# Fitting an antibody to an acidic loop on a Bacillus phosphatase

This site on response regulator aspartate phosphatase H, from Bacillus, posed a mixed chemical problem. Acidic side chains crowded a loop and its neighbouring helix, right beside a hydrophobic patch. A binder had to cover that patch without leaving the nearby charges stranded away from water.

Target sequence: MEKVLSSHVGLKINEWYYHIQRFNVPDAEAYKEEIKSMLDHMEENQDLLLYFSLMEFRHKLMLDYLNPLENGKERANFKELAMKIKRDQEKLTGLLVLLQFFLRHV

Starting antibody Fv: VH: EVQLVESGGGLVQPGGSLRLSCAASGFDVYLRRIHWVRQAPGKGLEWVASILVLIERIYYADSVKGRFTISADTSKNTAYLQMNSLRAEDTAVYYCARVMPGNSGDNTQYLDYWGQGTLVTVSS VL: DIQMTQSPSSLSASVGDRVTITCRASQSISTGVAWYQQKPGKAPKLLIYSDSILQSGVPSRFSGSRSGTDFTLTISSLQPEDFATYYCQQFDSSTRSLTFGQGTKVEIK

Predicted structure:
Amino acid sequence: MEKVLSSHVGLKINEWYYHIQRFNVPDAEAYKEEIKSMLDHMEENQDLLLYFSLMEFRHKLMLDYLNPLENGKERANFKELAMKIKRDQEKLTGLLVLLQFFLRHV
Amino acid sequence: EVQLVESGGGLVQPGGSLRLSCAASGFDVYLRRIHWVRQAPGKGLEWVASILVLIERIYYADSVKGRFTISADTSKNTAYLQMNSLRAEDTAVYYCARVMPGNSGDNTQYLDYWGQGTLVTVSS
Amino acid sequence: DIQMTQSPSSLSASVGDRVTITCRASQSISTGVAWYQQKPGKAPKLLIYSDSILQSGVPSRFSGSRSGTDFTLTISSLQPEDFATYYCQQFDSSTRSLTFGQGTKVEIK
Repeated sequence: MEKVLSSHVGLKINEWYYHIQRFNVPDAEAYKEEIKSMLDHMEENQDLLLYFSLMEFRHKLMLDYLNPLENGKERANFKELAMKIKRDQEKLTGLLVLLQFFLRHV
Repeated sequence: EVQLVESGGGLVQPGGSLRLSCAASGFDVYLRRIHWVRQAPGKGLEWVASILVLIERIYYADSVKGRFTISADTSKNTAYLQMNSLRAEDTAVYYCARVMPGNSGDNTQYLDYWGQGTLVTVSS
Repeated sequence: DIQMTQSPSSLSASVGDRVTITCRASQSISTGVAWYQQKPGKAPKLLIYSDSILQSGVPSRFSGSRSGTDFTLTISSLQPEDFATYYCQQFDSSTRSLTFGQGTKVEIK
């Protein structure tokens, strides 16, 4: 595989999300590492890097849900991260932003 | 407008340490690959290290492995090069540079923006 | 590791001359080559990427090409502002590192 296609990476990020939704931590971690390797072996694609960043936030939310932190501190972190994600989503081109959807349904 | 500004160079004894900074503006350091490239006086360009913070990928030239550490502080939009156990052959102007965005199918890393450089002199 | 051997190491030329600089890779590479221009006391400036594509703002007198393991930078008609040192650069995908040629200094004759 000489060339990593941006559409293949986008599909892999969607599969990563599928496992996050099901709290399948082992597979979610494996997909995250595979996608990092794919992103490292392709030309720099700002939209994909941004999409990865947004999905990484969702992954961290999954982990925090399964292993809760102290009250207050956890809530402040989520608000700050949500505001950052809304801002970054406005810069995204060519890909759907799943994480804004999740902030509405969490 | 994209800018990179290096700082932290100076005169240091062999075996000493320095930390170089690469302050970026016009883009997010977290989302872009940054390289350090050095140039000894009167010599050519030599690659030193690279980082892409988001995916946790860091690479070093063999000549600096174990002595240099590349890092970034996303809150300050700044990359760093911690240089330990410095040697005379580390004397150089150190540049930081950003990888050019993709150009459809060419997986090479090209450096489209460079800082002005900062001089490190290692001398007894 | 892939080595980039650049030739000549220096050359003297007059305004209007055609100048050719060559980089040779030690083995076949599938990744593109970049060319940088560096003037004394300044940072390098990207001229050409992907073997032959001019960076924005680079005059059309600059061109690049590949033939096998040989990569060539050509200046069709040398101008006073072109006196500089030129470097080729490739990306070694196995080590994830950049490799530069040793440079070619273009001087006024």

All structures and outcomes here came from computation, and none was measured. Numbering runs sequentially along each chain. Each variant was built on the best design so far, called the baseline, and compared with it.

## CDR-H2 and the acidic cluster

The first variant, heavy L54W with heavy I55F, was expected to be a much weaker binder. Heavy L54 had rested on target L49, F52 and S53, and heavy I55 on target K36, L39, D40 and F52. The aromatic pair could not be placed reliably, possibly because the patch lacked room for the rings.

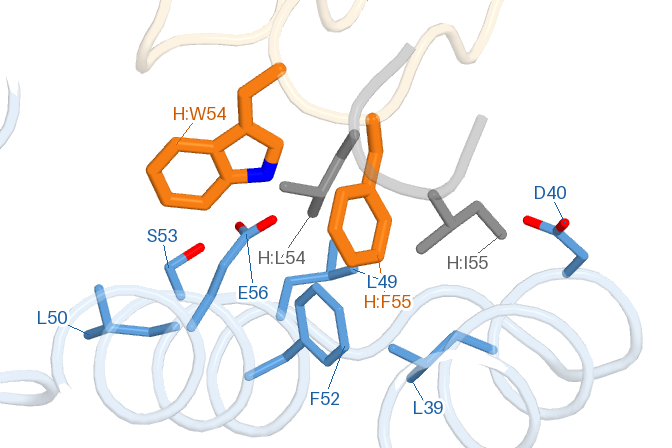
Heavy L54W and I55F beside target L39, L49 and F52, with old side chains gray, new ones orange and target residues blue. In every panel, a dashed line is a polar contact in that particular model; the discussion ignores those that don't recur across predictions.

Heavy R33K with heavy Y59F sharply reduced predicted binding. Heavy R33 had formed salt bridges with target D40 and E44, whereas lysine kept only a backbone hydrogen bond to E44. Phenylalanine lacked the hydroxyl that heavy Y59 had offered target D40. Both substitutions looked conservative, yet each took a partner from the same carboxylate.

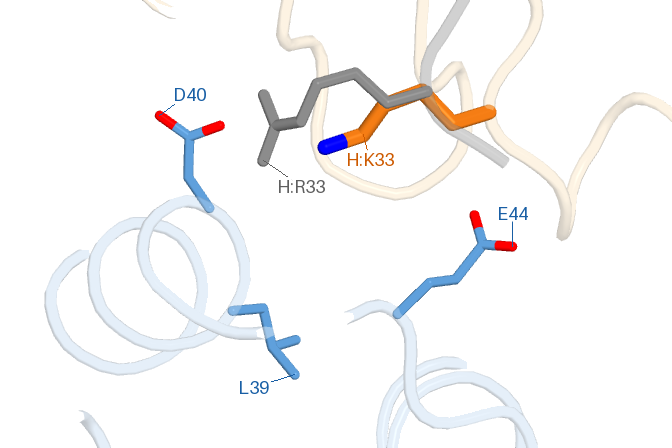
Heavy R33K near target L39, D40 and E44.

## CDR-H3 and the loop's neighbours

Heavy P101E with heavy N107S was predicted to be helpful. Proline had only grazed target E44, while glutamate hydrogen-bonded to the backbone of target Q46. Serine lay against target M42, as asparagine had. The new bond may have outweighed the loss of heavy R32's salt bridge with target E44, though neither substitution was tested alone. Both entered the baseline.

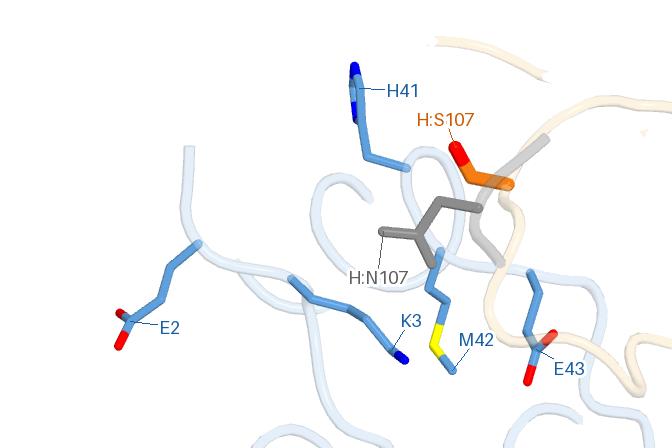
Heavy N107S beside target H41, M42 and E43.

With heavy S107Y and light R96K, predicted binding was essentially unchanged. Tyrosine spread beyond target M42 onto H41 and E43. Lysine preserved the salt bridge with target D40 but lost arginine's bond to its backbone and the contact with H41. Gains and losses may have cancelled, and the baseline stayed.

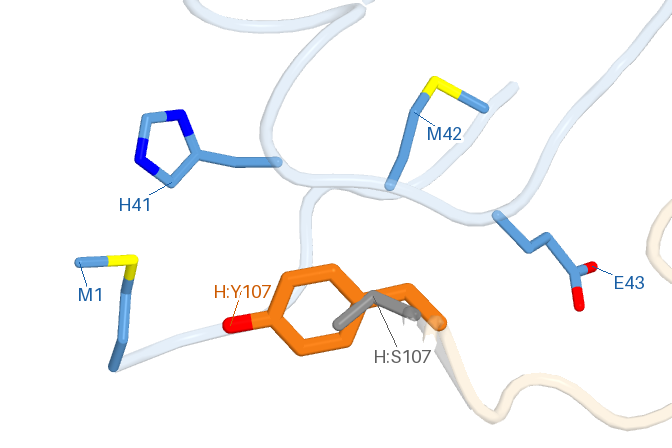
Heavy S107Y alongside target H41, M42 and E43.

Heavy L52D with heavy S107G was predicted to be very harmful. Leucine had brushed target L49 and serine had touched target M42, but the variant had no dependable bound arrangement. An added carboxylate near the acidic loop could have been costly, as could a more flexible CDR-H3.

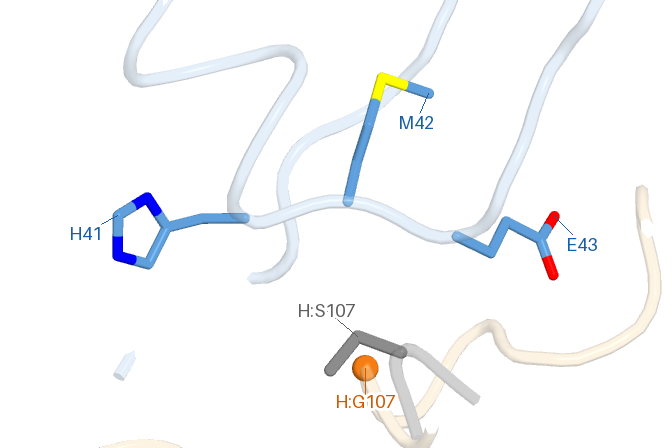
Heavy S107G, overlaid on the earlier design's pose, near target H41, M42 and E43.

## The helix around target D40 and the tip of CDR-H3

Predicted binding fell steeply with heavy R57W and heavy D106L. Arginine had paired with target D40, while aspartate had only skimmed target E43. The model found no convincing placement, but tryptophan could not have replaced the positive charge, a plausible cause.

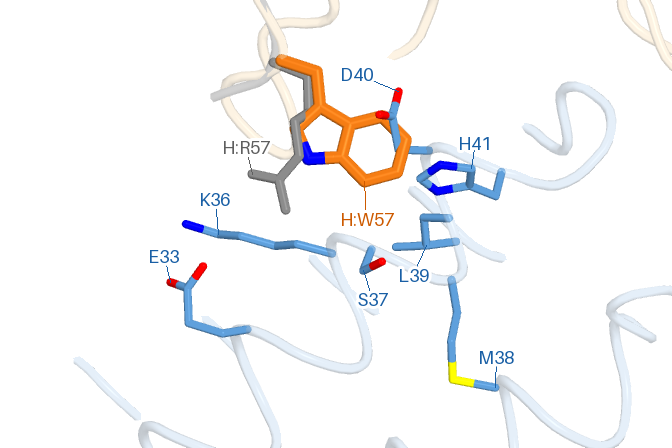
Heavy R57W, overlaid on the earlier design's pose, by target K36, S37 and D40.

Combining heavy I55W with heavy D106H gave what was expected to be a far weaker binder. Isoleucine had nestled among target K36, L39, D40 and F52, and the variant's position was again uncertain. This second aromatic at heavy 55 suggested limited space, although the histidine could also have contributed.

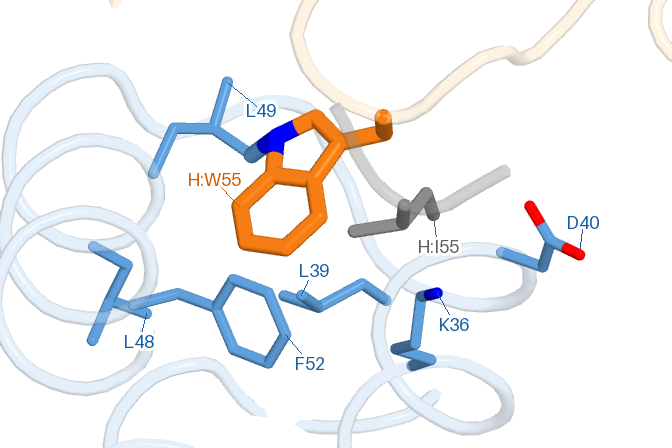
Heavy I55W among target K36, L39, D40 and F52.

Heavy R57Y with heavy G105K was predicted to be strongly harmful. Tyrosine lay along target K36, S37 and D40 without arginine's salt bridge, and heavy E56 lost its own with target K36. Lysine gave up glycine's backbone hydrogen bond to target E43 and scarcely reached that acid. Packing apparently could not replace these polar contacts.

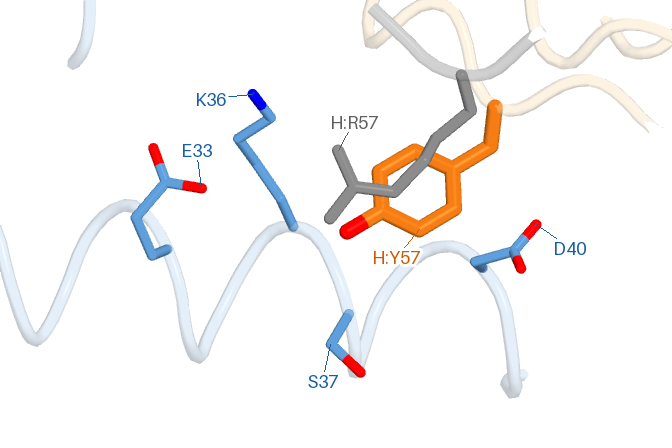
Heavy R57Y against target K36, S37 and D40.

## The target loop and its flanks

Predicted binding was reduced by heavy L52V with heavy D106G. Glycine made backbone hydrogen bonds with target E43, which aspartate had hardly contacted. However, valine lost leucine's light touch on target L49, and heavy S107 left target M42. These small changes did not clearly explain the decline.

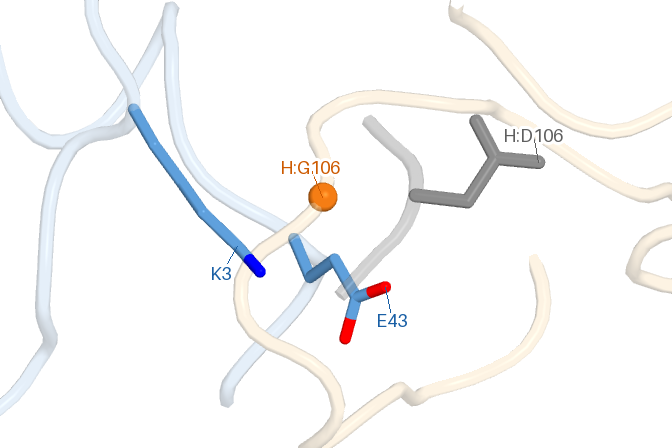
Heavy D106G near target K3 and E43.

Heavy L31I with heavy G102P was predicted to be harmless, though no improvement, and was not kept. Isoleucine stayed on target Q46, hydrogen-bonding through its backbone, but lost leucine's packing on target L49 and L50. Proline, which has no amide hydrogen, traded glycine's backbone bond with target E44 for packing on E43.

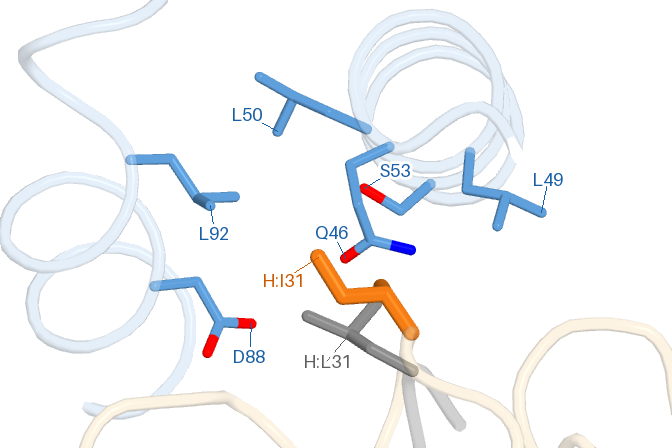
Heavy L31I by target Q46, L49 and L50.

The variant carrying heavy G105D and heavy S107E was expected to bind more weakly. Aspartate touched target K3 but lost the backbone bond to target E43, while glutamate merely preserved the contact with target M42. Extra negative charge beside an acidic loop may have added to the cost.

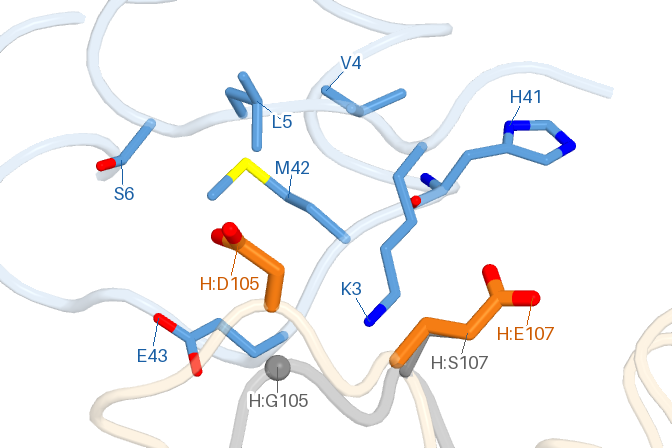
Heavy G105D and S107E near target K3, M42 and E43.

Heavy G105R with light R96H reduced predicted binding. Histidine hydrogen-bonded to target D40 and touched H41, but without the salt bridge. Arginine at heavy 105 lost the backbone bond to target E43, as lysine and aspartate had. Since either charge gave this loss, the turn probably depended on glycine's shape.

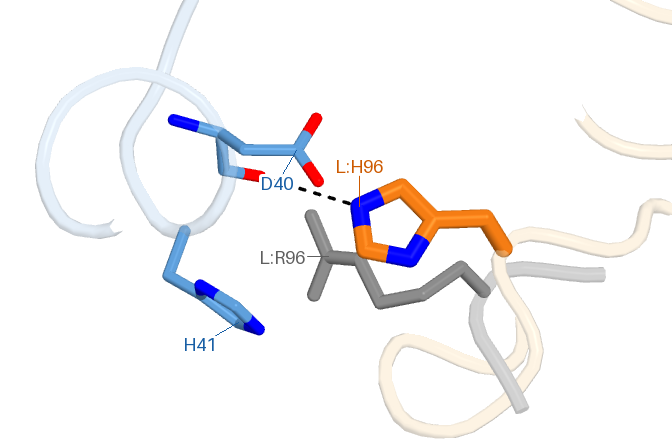
Light R96H beside target D40 and H41.

Heavy L52H with heavy S107D improved predicted binding. Where leucine had barely reached target L49, histidine packed against it and hydrogen-bonded to target E44, suiting the border between hydrophobic and acidic surfaces. Aspartate sat on target H41 instead of M42, and heavy D106 gained a salt bridge with target K3. Some contacts went, including heavy I55's with target F52. The pair joined the baseline, their separate effects unresolved.

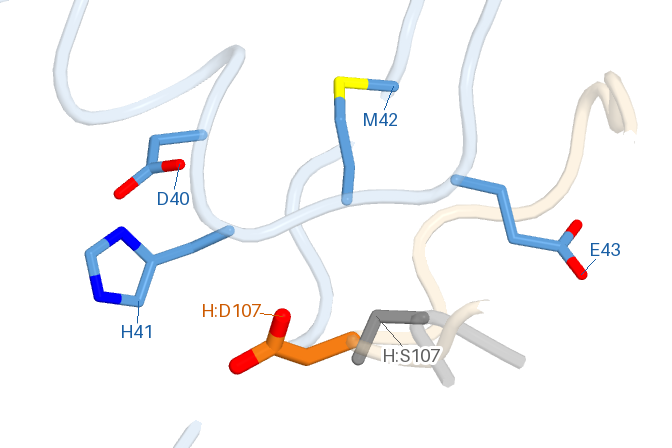
Heavy S107D near target D40, H41 and M42.

Heavy R33K with heavy D107E was predicted to be harmful. Lysine held a salt bridge with target D40 but lost the bond to its backbone and the links to E44. As before, it reproduced only part of arginine's network. Glutamate touched target M42 as well as H41, but heavy D106 lost its bonds with target K3 and E43.

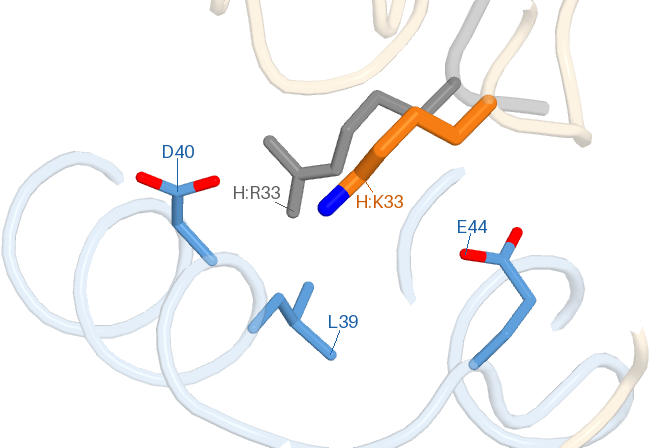
Heavy R33K facing target D40 and E44.

## The hydrophobic patch and the CDR-H3 turn

Heavy L54V with heavy S104G was expected to be a stronger binder, and both substitutions were kept. Valine touched only target F52, giving up L49 and S53, while heavy L31 regained target L49. Glycine lost serine's side-chain bond to target E43, but its backbone bonded to both E43 and K3. Smaller side chains may have let the loops settle better.

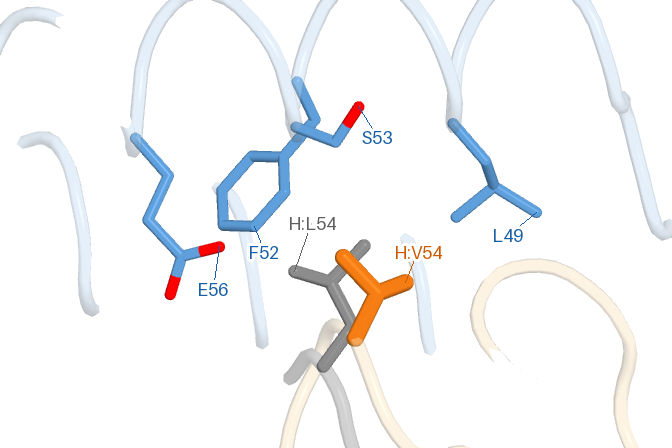
Heavy L54V by target L49, F52 and S53.

## The whole interface

The best design carried heavy L52H, L54V, S104G, P101E and N107D. Its interface was modelled with confidence, and its predicted binding was greatly improved over the start.

Final sequence: VH: EVQLVESGGGLVQPGGSLRLSCAASGFDVYLRRIHWVRQAPGKGLEWVASIHVVIERIYYADSVKGRFTISADTSKNTAYLQMNSLRAEDTAVYYCARVMEGNGGDDTQYLDYWGQGTLVTVSS VL: DIQMTQSPSSLSASVGDRVTITCRASQSISTGVAWYQQKPGKAPKLLIYSDSILQSGVPSRFSGSRSGTDFTLTISSLQPEDFATYYCQQFDSSTRSLTFGQGTKVEIK

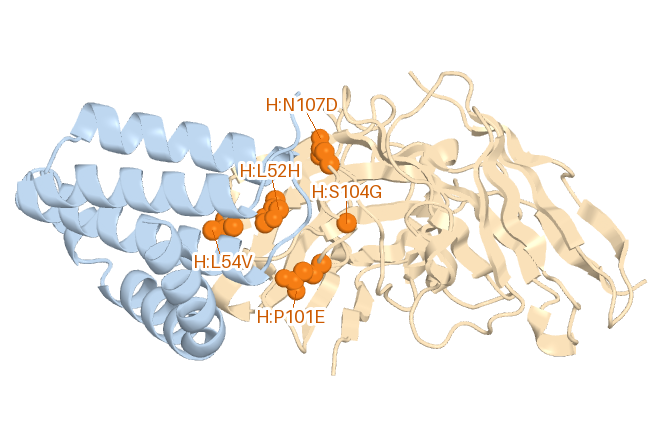
The final complex, with the target pale blue, the binder pale orange and side chains that differ from the start as orange spheres.

Because substitutions came in pairs, preferences at single positions remained inferences. The predictions favored surrounding target D40 with arginines at heavy 33 and 57 and a tyrosine hydroxyl at heavy 59, plus a positive residue at light 96. Along target E43 and E44, they favored backbone hydrogen bonds from CDR-H3, with glycines at heavy 104 and 105, and a histidine at heavy 52 reaching E44. Glutamate at heavy 101 suited the backbone of target Q46, and aspartate at heavy 107 fitted beside target H41.

On the patch formed by target L39, L49, L50 and F52, the predictions favored modest aliphatic side chains at heavy 31, 54 and 55. They argued against aromatics at heavy 54, 55 or 57, lysine at heavy 33, charged side chains at heavy 105, and replacing heavy D106.